Substitutions in a nanobody designed against a gamma-glutamylcyclotransferase

The target was a gamma-glutamylcyclotransferase from Cytophagia, or possibly one domain of it: MMPAYLFTYGTLRREFSNSFAQQLRQKALWCGKASLTGQLYDLGQYPAAVFETAQTQLVHGEVWLLTDFGPTIALLDDYEGTNDPTPEYVRVLVPVHLKNGETLLCWAYQYNFSVSGLPLIAHGDYWRWKNE

The starting design was a nanobody (VHH) of 120 residues: QVQLQESGGGLVQAGGSLRLSCAASGSTFSIRETGWYRQAPGKEREFVAGILRGGTTDYADSVKGRFTISRDNDTVYLQMNSLKPEDTAVYYCAAYGGFGFISTGDNEYWGQGTQVTVSS

The two are predicted to dock like this:
């Protein structure tokens, strides 16, 4: 049985005018703030994370329970372009540490292109980076 | 940043067809979703059709079977067939470039709109 949890590290949520984002939002239950081991970079418009277990840096984000996993994750894969021939992001299963002390295996989108030359977000918090 | 330019609007008789185009420029690699919305005078803007980066489409019930959304590179099209007077509206192209299904708003882009008028 595949885990139904998603870890997100992207930009702040706003009320959505687009149909697909509204559909996705209705199928995700917020579980809490969390972090995982990795490095976070700024693409200018959105973040890029590389999940490395040998690193000491953290990527901060949130965990969501997908209430209708199969259809929901398929839609999200299509939204993120994971099914492209040379995808910008790939979906991987990674251990994530919730603020409450729990560790969960979560799906997350890892950046699949070179991070060379991208600004490193050393504190690992994309929302903080965008609001500084 | 992304700039959107709509074209293809105009006057057409009921039962006719129009094809709207939405050409995107700028940081278009970032676009995750492109959609068409419409607003008739005195009414709220409503969703018409949308297409995801990976090709999945969605349509408002009122246009299913008559309208087809498609994409060719950085241009998104709306083929509108069997047009009715109630399809009369300003049609807007919108694009969403955020990463993560919950991370939108800051990467939302809109065109200026193109008028579609369907006479009986």
């Amino acid at each position: 049985m595949m885990p139904a949890y998603l870890f997100t590290y992207g930009t702040l949520r706003r009320e959505f005018s687009n149909s697909f984002a509204q559909q996705l939002r209705q199928k995700a239950l917020w579980c809490g703030k969390a972090s995982l081991t990795g490095q976070l970079y700024d693409l200018g418009q959105y973040p890029a994370a590389v999940f490395e277990t040998a690193q000491t840096q953290l990527v901060h984000g949130e965990v969501w329970l997908l209430t209708d996993f199969g259809p929901t994750i398929a839609l999200l894969d299509d939204y993120e372009g994971t099914n492209d021939p040379t995808p910008e992001y790939v979906r991987v299963l990674v251990p994530v540490h919730l603020k409450n002390g729990e560790t969960l295996l979560c799906w997350a989108y890892q950046y699949n292109f070179s991070v060379s030359g991208l600004p490193l977000i050393a504190h690992g918090d994309y929302w903080r980076w965008k609001n500084e | 940043q992304v700039q959107l330019q709509e074209s293809g609007g105009g006057l057409v008789q009921a039962g006719g067809s129009l094809r709207l185009s939405c050409a995107a420029s700028g940081s278009t690699f970032s676009i995750r979703e492109t959609g068409w919305y419409r607003q008739a005078p005195g009414k709220e803007r409503e969703f018409v059709a949308g297409i995801l980066r990976g090709g999945t489409t969605d349509y408002a019930d009122s246009v299913k079977g008559r309208f087809t959304i498609s994409r060719d590179n950085d241009t998104v099209y709306l083929q509108m067939n069997s047009l009715k007077p109630e399809d009369t509206a300003v049609y807007y192209c919108a694009a969403y470039g955020g990463f993560g299904f919950i991370s939108t708003g800051d990467n939302e882009y809109w065109g200026q709109g193109t008028q579609v008028t369907v006479s009986s």

The structures and binding effects described here are plausible, but all were computed rather than measured. Residues are numbered sequentially along each chain, not by an antibody scheme.

The nanobody met the target with all three CDR loops and a little framework. In CDR1, R32 formed salt bridges with target E80 and E88. CDR2 lay against the helix bearing target D78 and Y79, while CDR3 placed F99, F101 and I102 among aromatic and aliphatic target side chains. Every substitution below was made in the nanobody, and each mutant was compared with the parent, meaning the best design up to that point.

Mutant 1. G105Y+Y109R altered CDR3, where G105 had no steady contact and Y109 hydrogen-bonded to target Q45. Predicted affinity was flat, and the parent was kept. Y105 packed against Q45, but R109 found no lasting partner and nanobody N107 lost its bond to the Q45 backbone. Gain and loss may have cancelled.

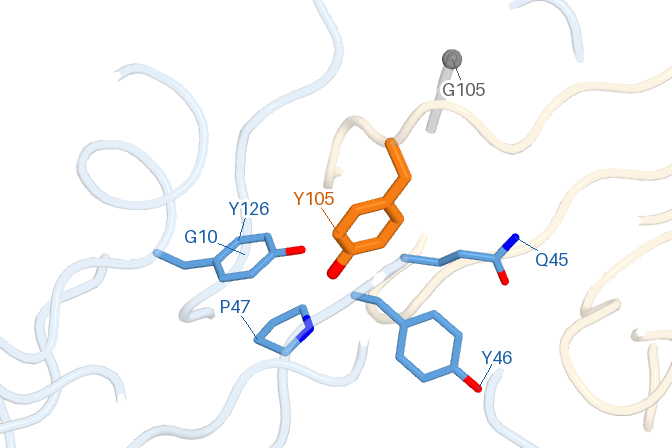
G105Y near target Q45, Y46 and Y126, with the old binder laid onto the new pose, the old side chain gray, the new one orange and target residues blue. Dashes in these pictures mark polar contacts in a single prediction; only those that persist from model to model count as bonds in the text.

Mutant 2. G55Y replaced a CDR2 glycine whose backbone hydrogen-bonded to target D78. It seemed from the prediction that this left affinity where it was, and it was not retained. Y55 only grazed D78, while nanobody Y96 gained contact with target S17. The new ring apparently found little surface to cover.

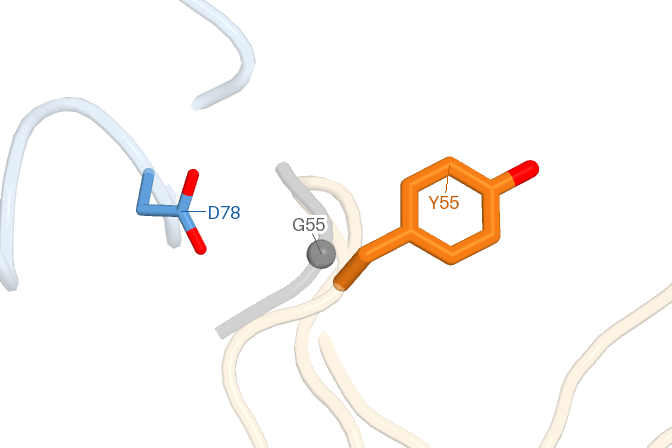
G55Y beside target D78.

Mutant 3. N107W changed the CDR3 residue that hydrogen-bonded to the backbone of target Q45. Affinity was estimated to be close to that of the parent, which stayed. W107 kept the bond and also packed against Q45 and Y46. These added contacts do not explain the lack of improvement.

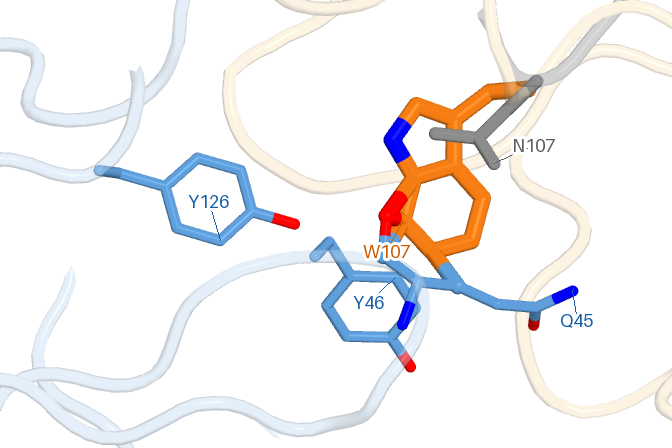
N107W with target Q45, Y46 and Y126.

Mutant 4. E33V+Y96V replaced E33 in CDR1, which lay against target N18, F20 and Y79, and Y96 in CDR3, which lay against N18. Judged against the parent, the modelled hold was neither firmer nor looser, and neither substitution was kept. V33 still reached F20 and Y79, and V96 met F16. Nonpolar contact with these rings may have made up for leaving N18.

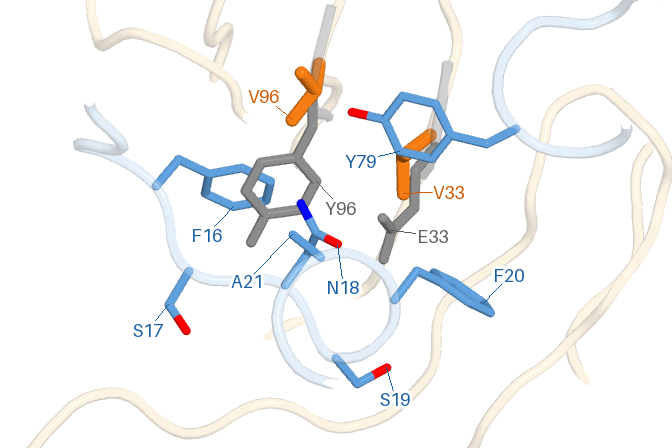
E33V+Y96V with target F16, N18, F20 and Y79.

Mutant 5. G50H+T56Y changed CDR2, where G50 brushed target F20 and T56 hydrogen-bonded to D78 through both backbone and side chain. Predicted affinity fell sharply, and the pair was discarded. No reliable pose emerged. Histidine may have crowded F20, or tyrosine may have been unable to reproduce the short threonine bond to D78.

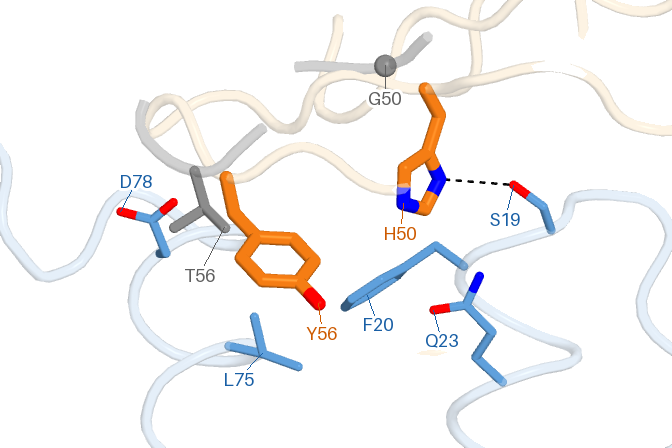
G50H+T56Y with target S19, F20 and D78.

Mutant 6. F101D replaced a CDR3 ring that rested on target L24 and L76. The prediction suggested that this left affinity lower, so the parent stood. D101 touched T11 instead of the leucines, and the disturbance spread: nanobody E33 lost N18 and F20, and L52 lost D78. A carboxylate is costly to strip of water, and the leucines probably offered nothing in return.

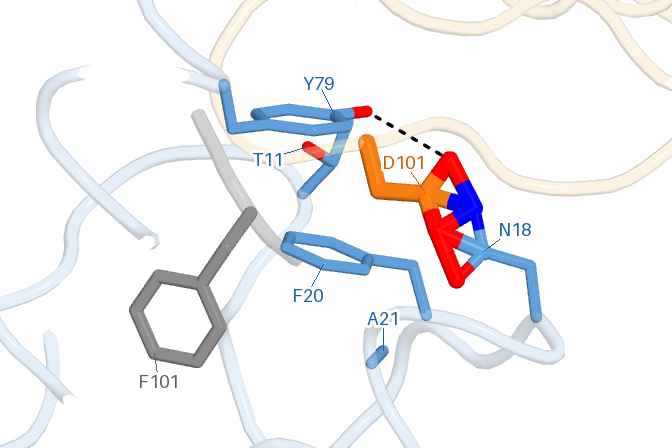
F101D with target T11, F20 and Y79, the old binder laid onto the new pose.

Mutant 7. R32D+I51F replaced the CDR1 arginine that packed against target Y79 and paired with E80 and E88, along with a CDR2 residue that skimmed F20. Affinity was estimated to be far below that of the parent, which was retained. The complex could not be placed with confidence. Losing the salt bridges was a likely cause, perhaps worsened by charge repulsion, although I51F could have contributed.

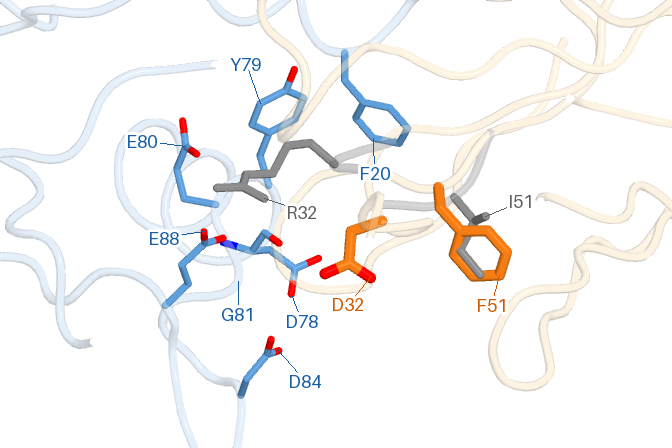
R32D+I51F with target F20, E80 and E88, the mutant laid onto the earlier design's pose.

Mutant 8. R32M+L52V removed the charge that paired with target E80 and E88 and shortened a CDR2 leucine nestled against F20, L75, D78 and Y79. Against the parent, the computed hold was much looser, and both substitutions were dropped. There was no dependable pose to inspect. Methionine offers much of arginine's reach but cannot form salt bridges, which may account for the loss, though the two substitutions were not separated.

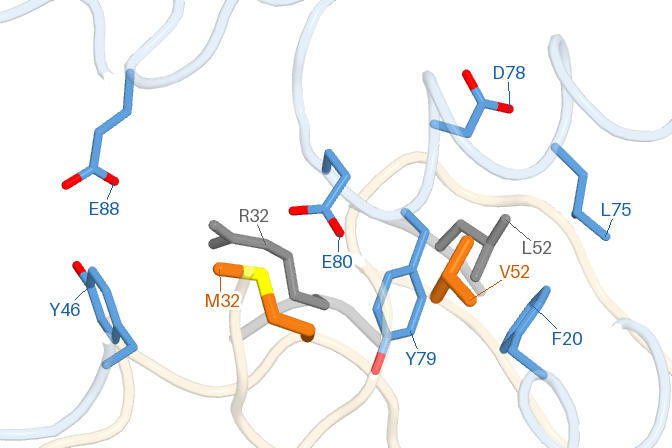
R32M+L52V with target F20, Y79, E80 and E88.

Mutant 9. F99K+I102M altered CDR3, where F99 sat among target Y9, Y46, P47, E80, Y89 and Y109, and I102 touched W64. Predicted affinity was steeply down, leaving the parent in place. The binding position was uncertain. A lysine charge may have been unwelcome in this tyrosine-lined pocket despite nearby E80, but a role for I102M could not be excluded.

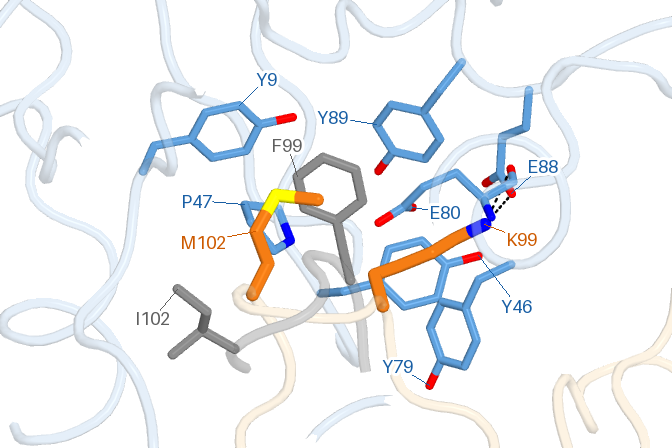
F99K+I102M with target Y9, Y46, E80 and Y89.

Mutant 10. R32A+Y96A trimmed away the arginine bridging target E80 and E88 and the tyrosine resting on N18. It appeared from the modelling that this left affinity far lower, and the pair was set aside. No convincing pose was found. Because position 96 had accepted valine in mutant 4, and every mutant lacking R32 had fared similarly, the arginine was the likelier cause.

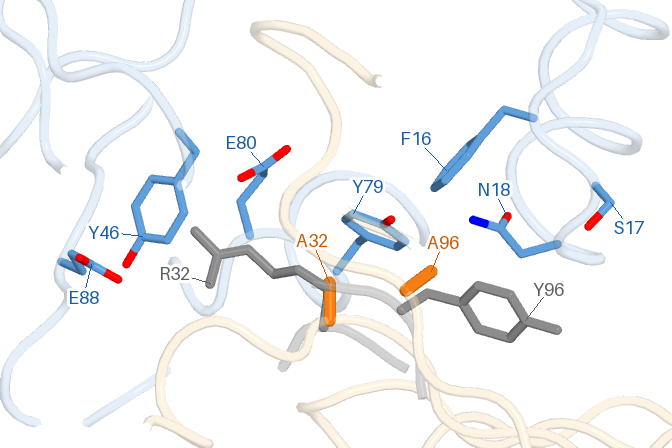
R32A+Y96A with target N18, E80 and E88.

Mutant 11. G50S+L52V changed the CDR2 glycine that skimmed target F20 and the leucine that lay against F20, L75, D78 and Y79. Estimated affinity was close to the parent's, and neither substitution went forward. S50 lightly touched S19 and F20. V52 kept its partners except L75, which nanobody T56 picked up. Valine was thus tolerated, at least beside S50, pointing further to R32M as the trouble in mutant 8.

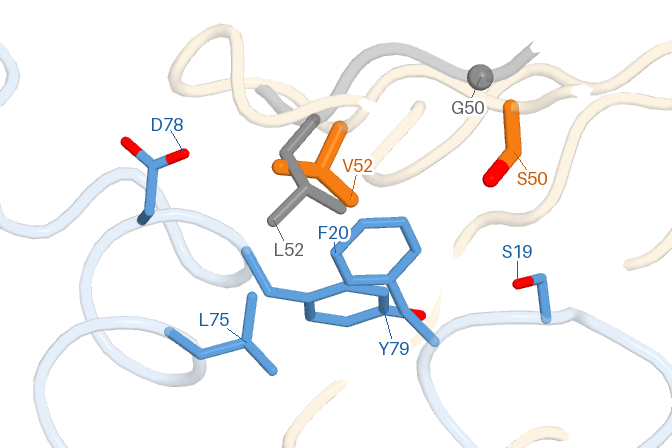
G50S+L52V with target S19, F20, L75 and Y79.

Mutant 12. F99M+G100Y replaced the CDR3 ring in the target's tyrosine-lined pocket and the adjacent glycine, whose backbone hydrogen-bonded to target E80. Judged against the parent, the predicted hold was firmer, and this mutant became the new parent. M99 kept the same pocket contacts. Y100 preserved the backbone bond and packed against A21, L24, L76 and Y79. Nanobody F101 also gained target T8, and I102 gained P47 and Y126. A flexible methionine, or the removal of a mobile glycine, may have helped the loop settle, but neither substitution could be credited alone.

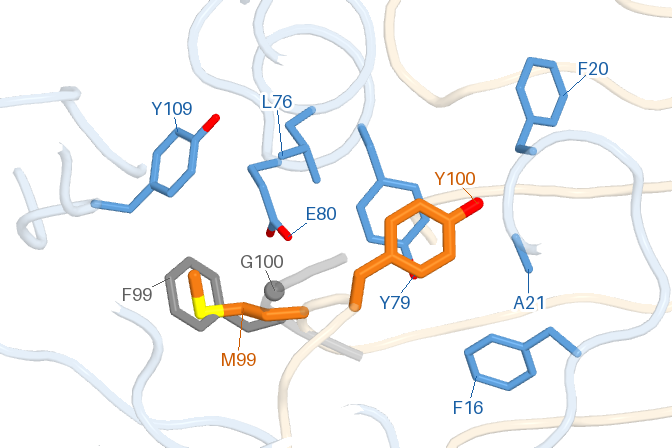
F99M+G100Y with target A21, L76, Y79 and E80.

Mutant 13. G54R replaced a CDR2 glycine that shared a backbone-to-backbone hydrogen bond with target D78. Predicted affinity went down, and mutant 12 remained the parent. R54 formed salt bridges with D78 and D84, but the original bond disappeared, as did the bond from nanobody G55 to D78 and the packing of L52 against L75. The new charge pairs probably could not repay the loss of a close backbone fit.

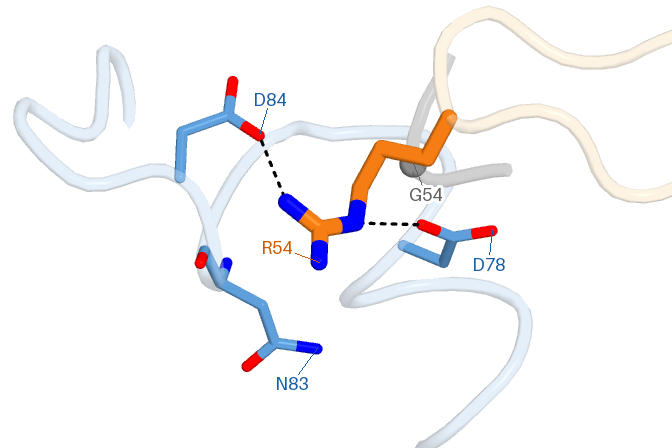
G54R with target D78, N83 and D84.

Mutant 14. R53Y replaced a CDR2 arginine that, in this parent, touched target G81 and formed salt bridges with D84 and E88. The modelling indicated that this left affinity lower, and it was not kept. Y53 merely packed against D84. Nanobody R32 turned toward D84 and the backbone of D78 and Y79, giving up its bridges to E80 and E88. The acidic patch seemed to need both arginines.

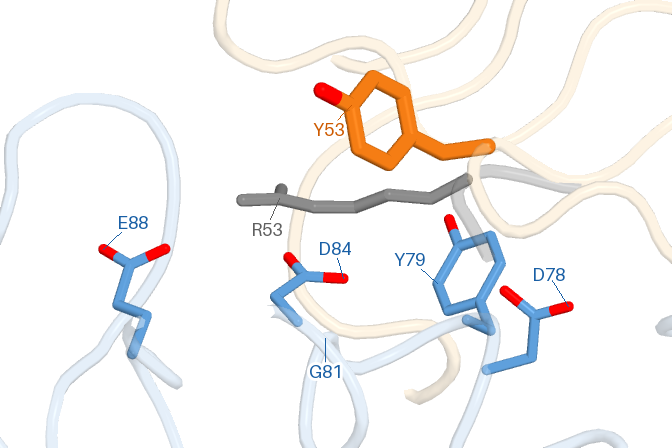
R53Y with target G81, D84 and E88.

Mutant 15. S30W+R53P changed the CDR1 serine that hydrogen-bonded to target Q45 and the arginine paired with D84 and E88. Affinity was estimated to be lower than that of the parent, which stayed. W30 packed against Q45 and Y46, and P53 against Y79, while the CDR2 backbone bonds to D78 were partly lost or rearranged. The missing charge may again have mattered, though the share due to S30W was unknown.

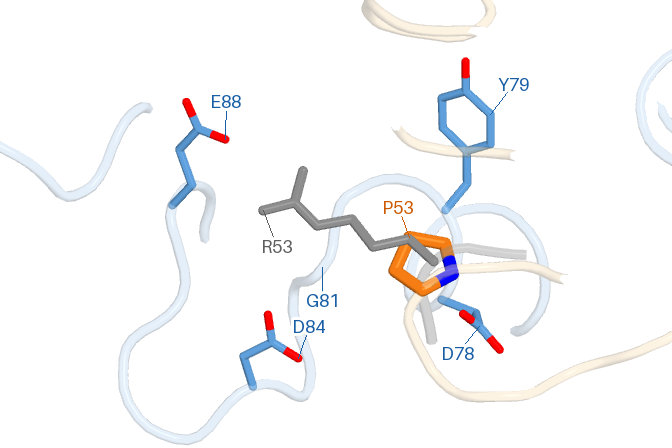
R53P with target D78, Y79, D84 and E88.

Mutant 16. R53F put a nonpolar ring in place of the same arginine, the partner of target D84 and E88. Compared with the parent, the modelled hold was far looser, and the substitution was dropped. F53 lay against D84, nanobody R32 abandoned E80 and E88 for D78 and Y79, and G54 lost its backbone bond to D78. Lacking even tyrosine's hydroxyl, phenylalanine was probably a still poorer neighbor for carboxylates.

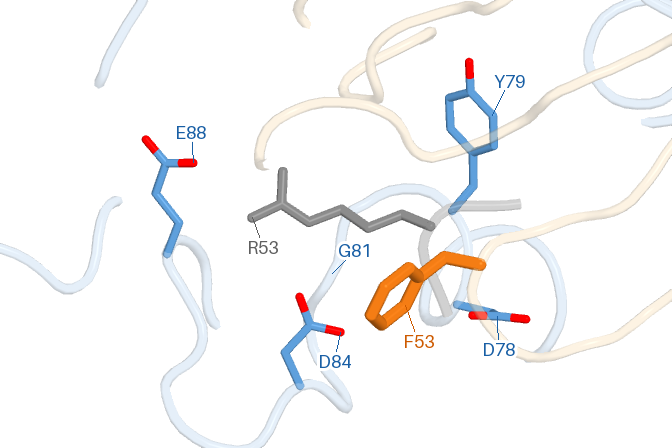
R53F with target D78, D84 and E88.

Mutant 17. Y96I+E108D altered CDR3, where Y96 now only brushed target N18 and Y79, and E108 rested on F16. Predicted affinity dropped, so the parent was unchanged. I96 met R13, but D108 had no steady partner, and nanobody E33 and T104 lost Y79 and Y126, respectively. Aspartate may have been too short to reach the target, although its effect was not isolated.

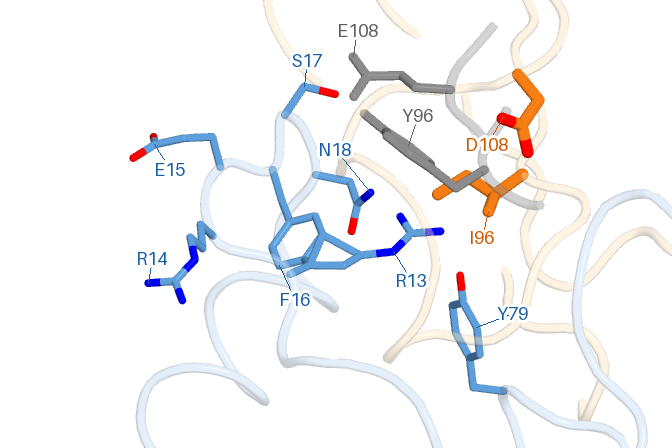
Y96I+E108D with target R13, F16 and N18.

Mutant 18. Y100A cut back the CDR3 tyrosine that packed against target A21, L24, L76 and Y79 and hydrogen-bonded through its backbone to E80. It seemed from the prediction that this left affinity higher, and it became the parent. A100 kept Y79 and the E80 bond. Nanobody E33 gained hydrogen bonds to the backbone of S19 and F20, though it lost Y79 and D58 lost its bond to S19. The ring had evidently been dispensable. Alanine may have restrained the loop more than glycine while leaving more room than tyrosine.

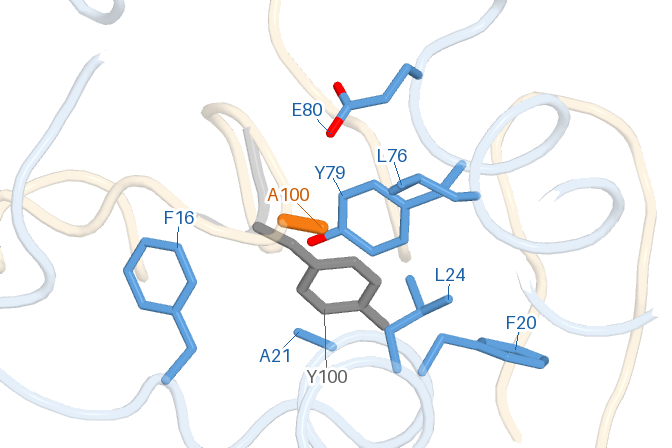
Y100A with target A21, L24, L76, Y79 and E80.

Mutant 18 was the best design overall and differed from the start by F99M+G100A. Its predicted binding was far better than the starting design's, with moderate confidence in the modelled interface.

Its sequence was: QVQLQESGGGLVQAGGSLRLSCAASGSTFSIRETGWYRQAPGKEREFVAGILRGGTTDYADSVKGRFTISRDNDTVYLQMNSLKPEDTAVYYCAAYGGMAFISTGDNEYWGQGTQVTVSS

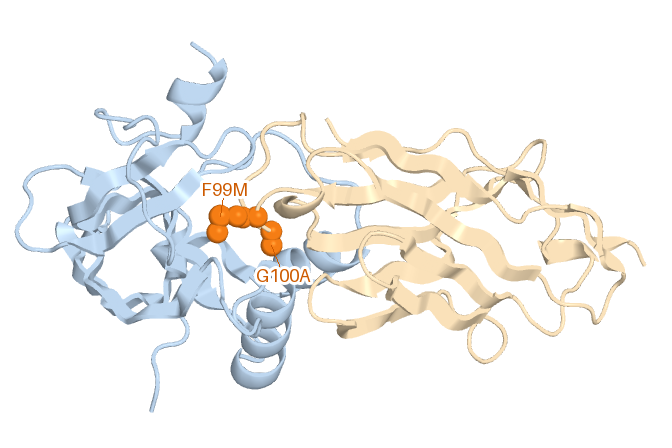
The final complex, with the target pale blue, the nanobody pale orange and the side chains that differ from the start as orange spheres.

Taken together, the predictions favored a binder that served two kinds of surface. The target's acidic patch at E80, D84 and E88 called for arginines at nanobody positions 32 and 53. Every mutant that replaced either was predicted to bind less well, although only position 53 was tested alone. Beside this patch, target D78 appeared to suit a close-fitting CDR2, with glycine at 54 and the hydrogen-bonding threonine at 56.

The target's nonpolar surface favored an uncharged stretch of CDR3. This placed methionine at 99 against target Y9, P47 and Y89, alanine at 100 against Y79 with its backbone bonded to E80, phenylalanine at 101 among L6, L24, W64 and L76, and isoleucine at 102 against P47 and Y126.

The predictions argued against charge at 101 and probably at 99, uncharged replacements for the two arginines, arginine at 54, and paired bulky residues at 50 and 56. Large rings at 55, 105 and 107 brought no predicted advantage in the mutants tried. What the models favored was matched charge, preserved backbone bonds and side chains sized to the available space.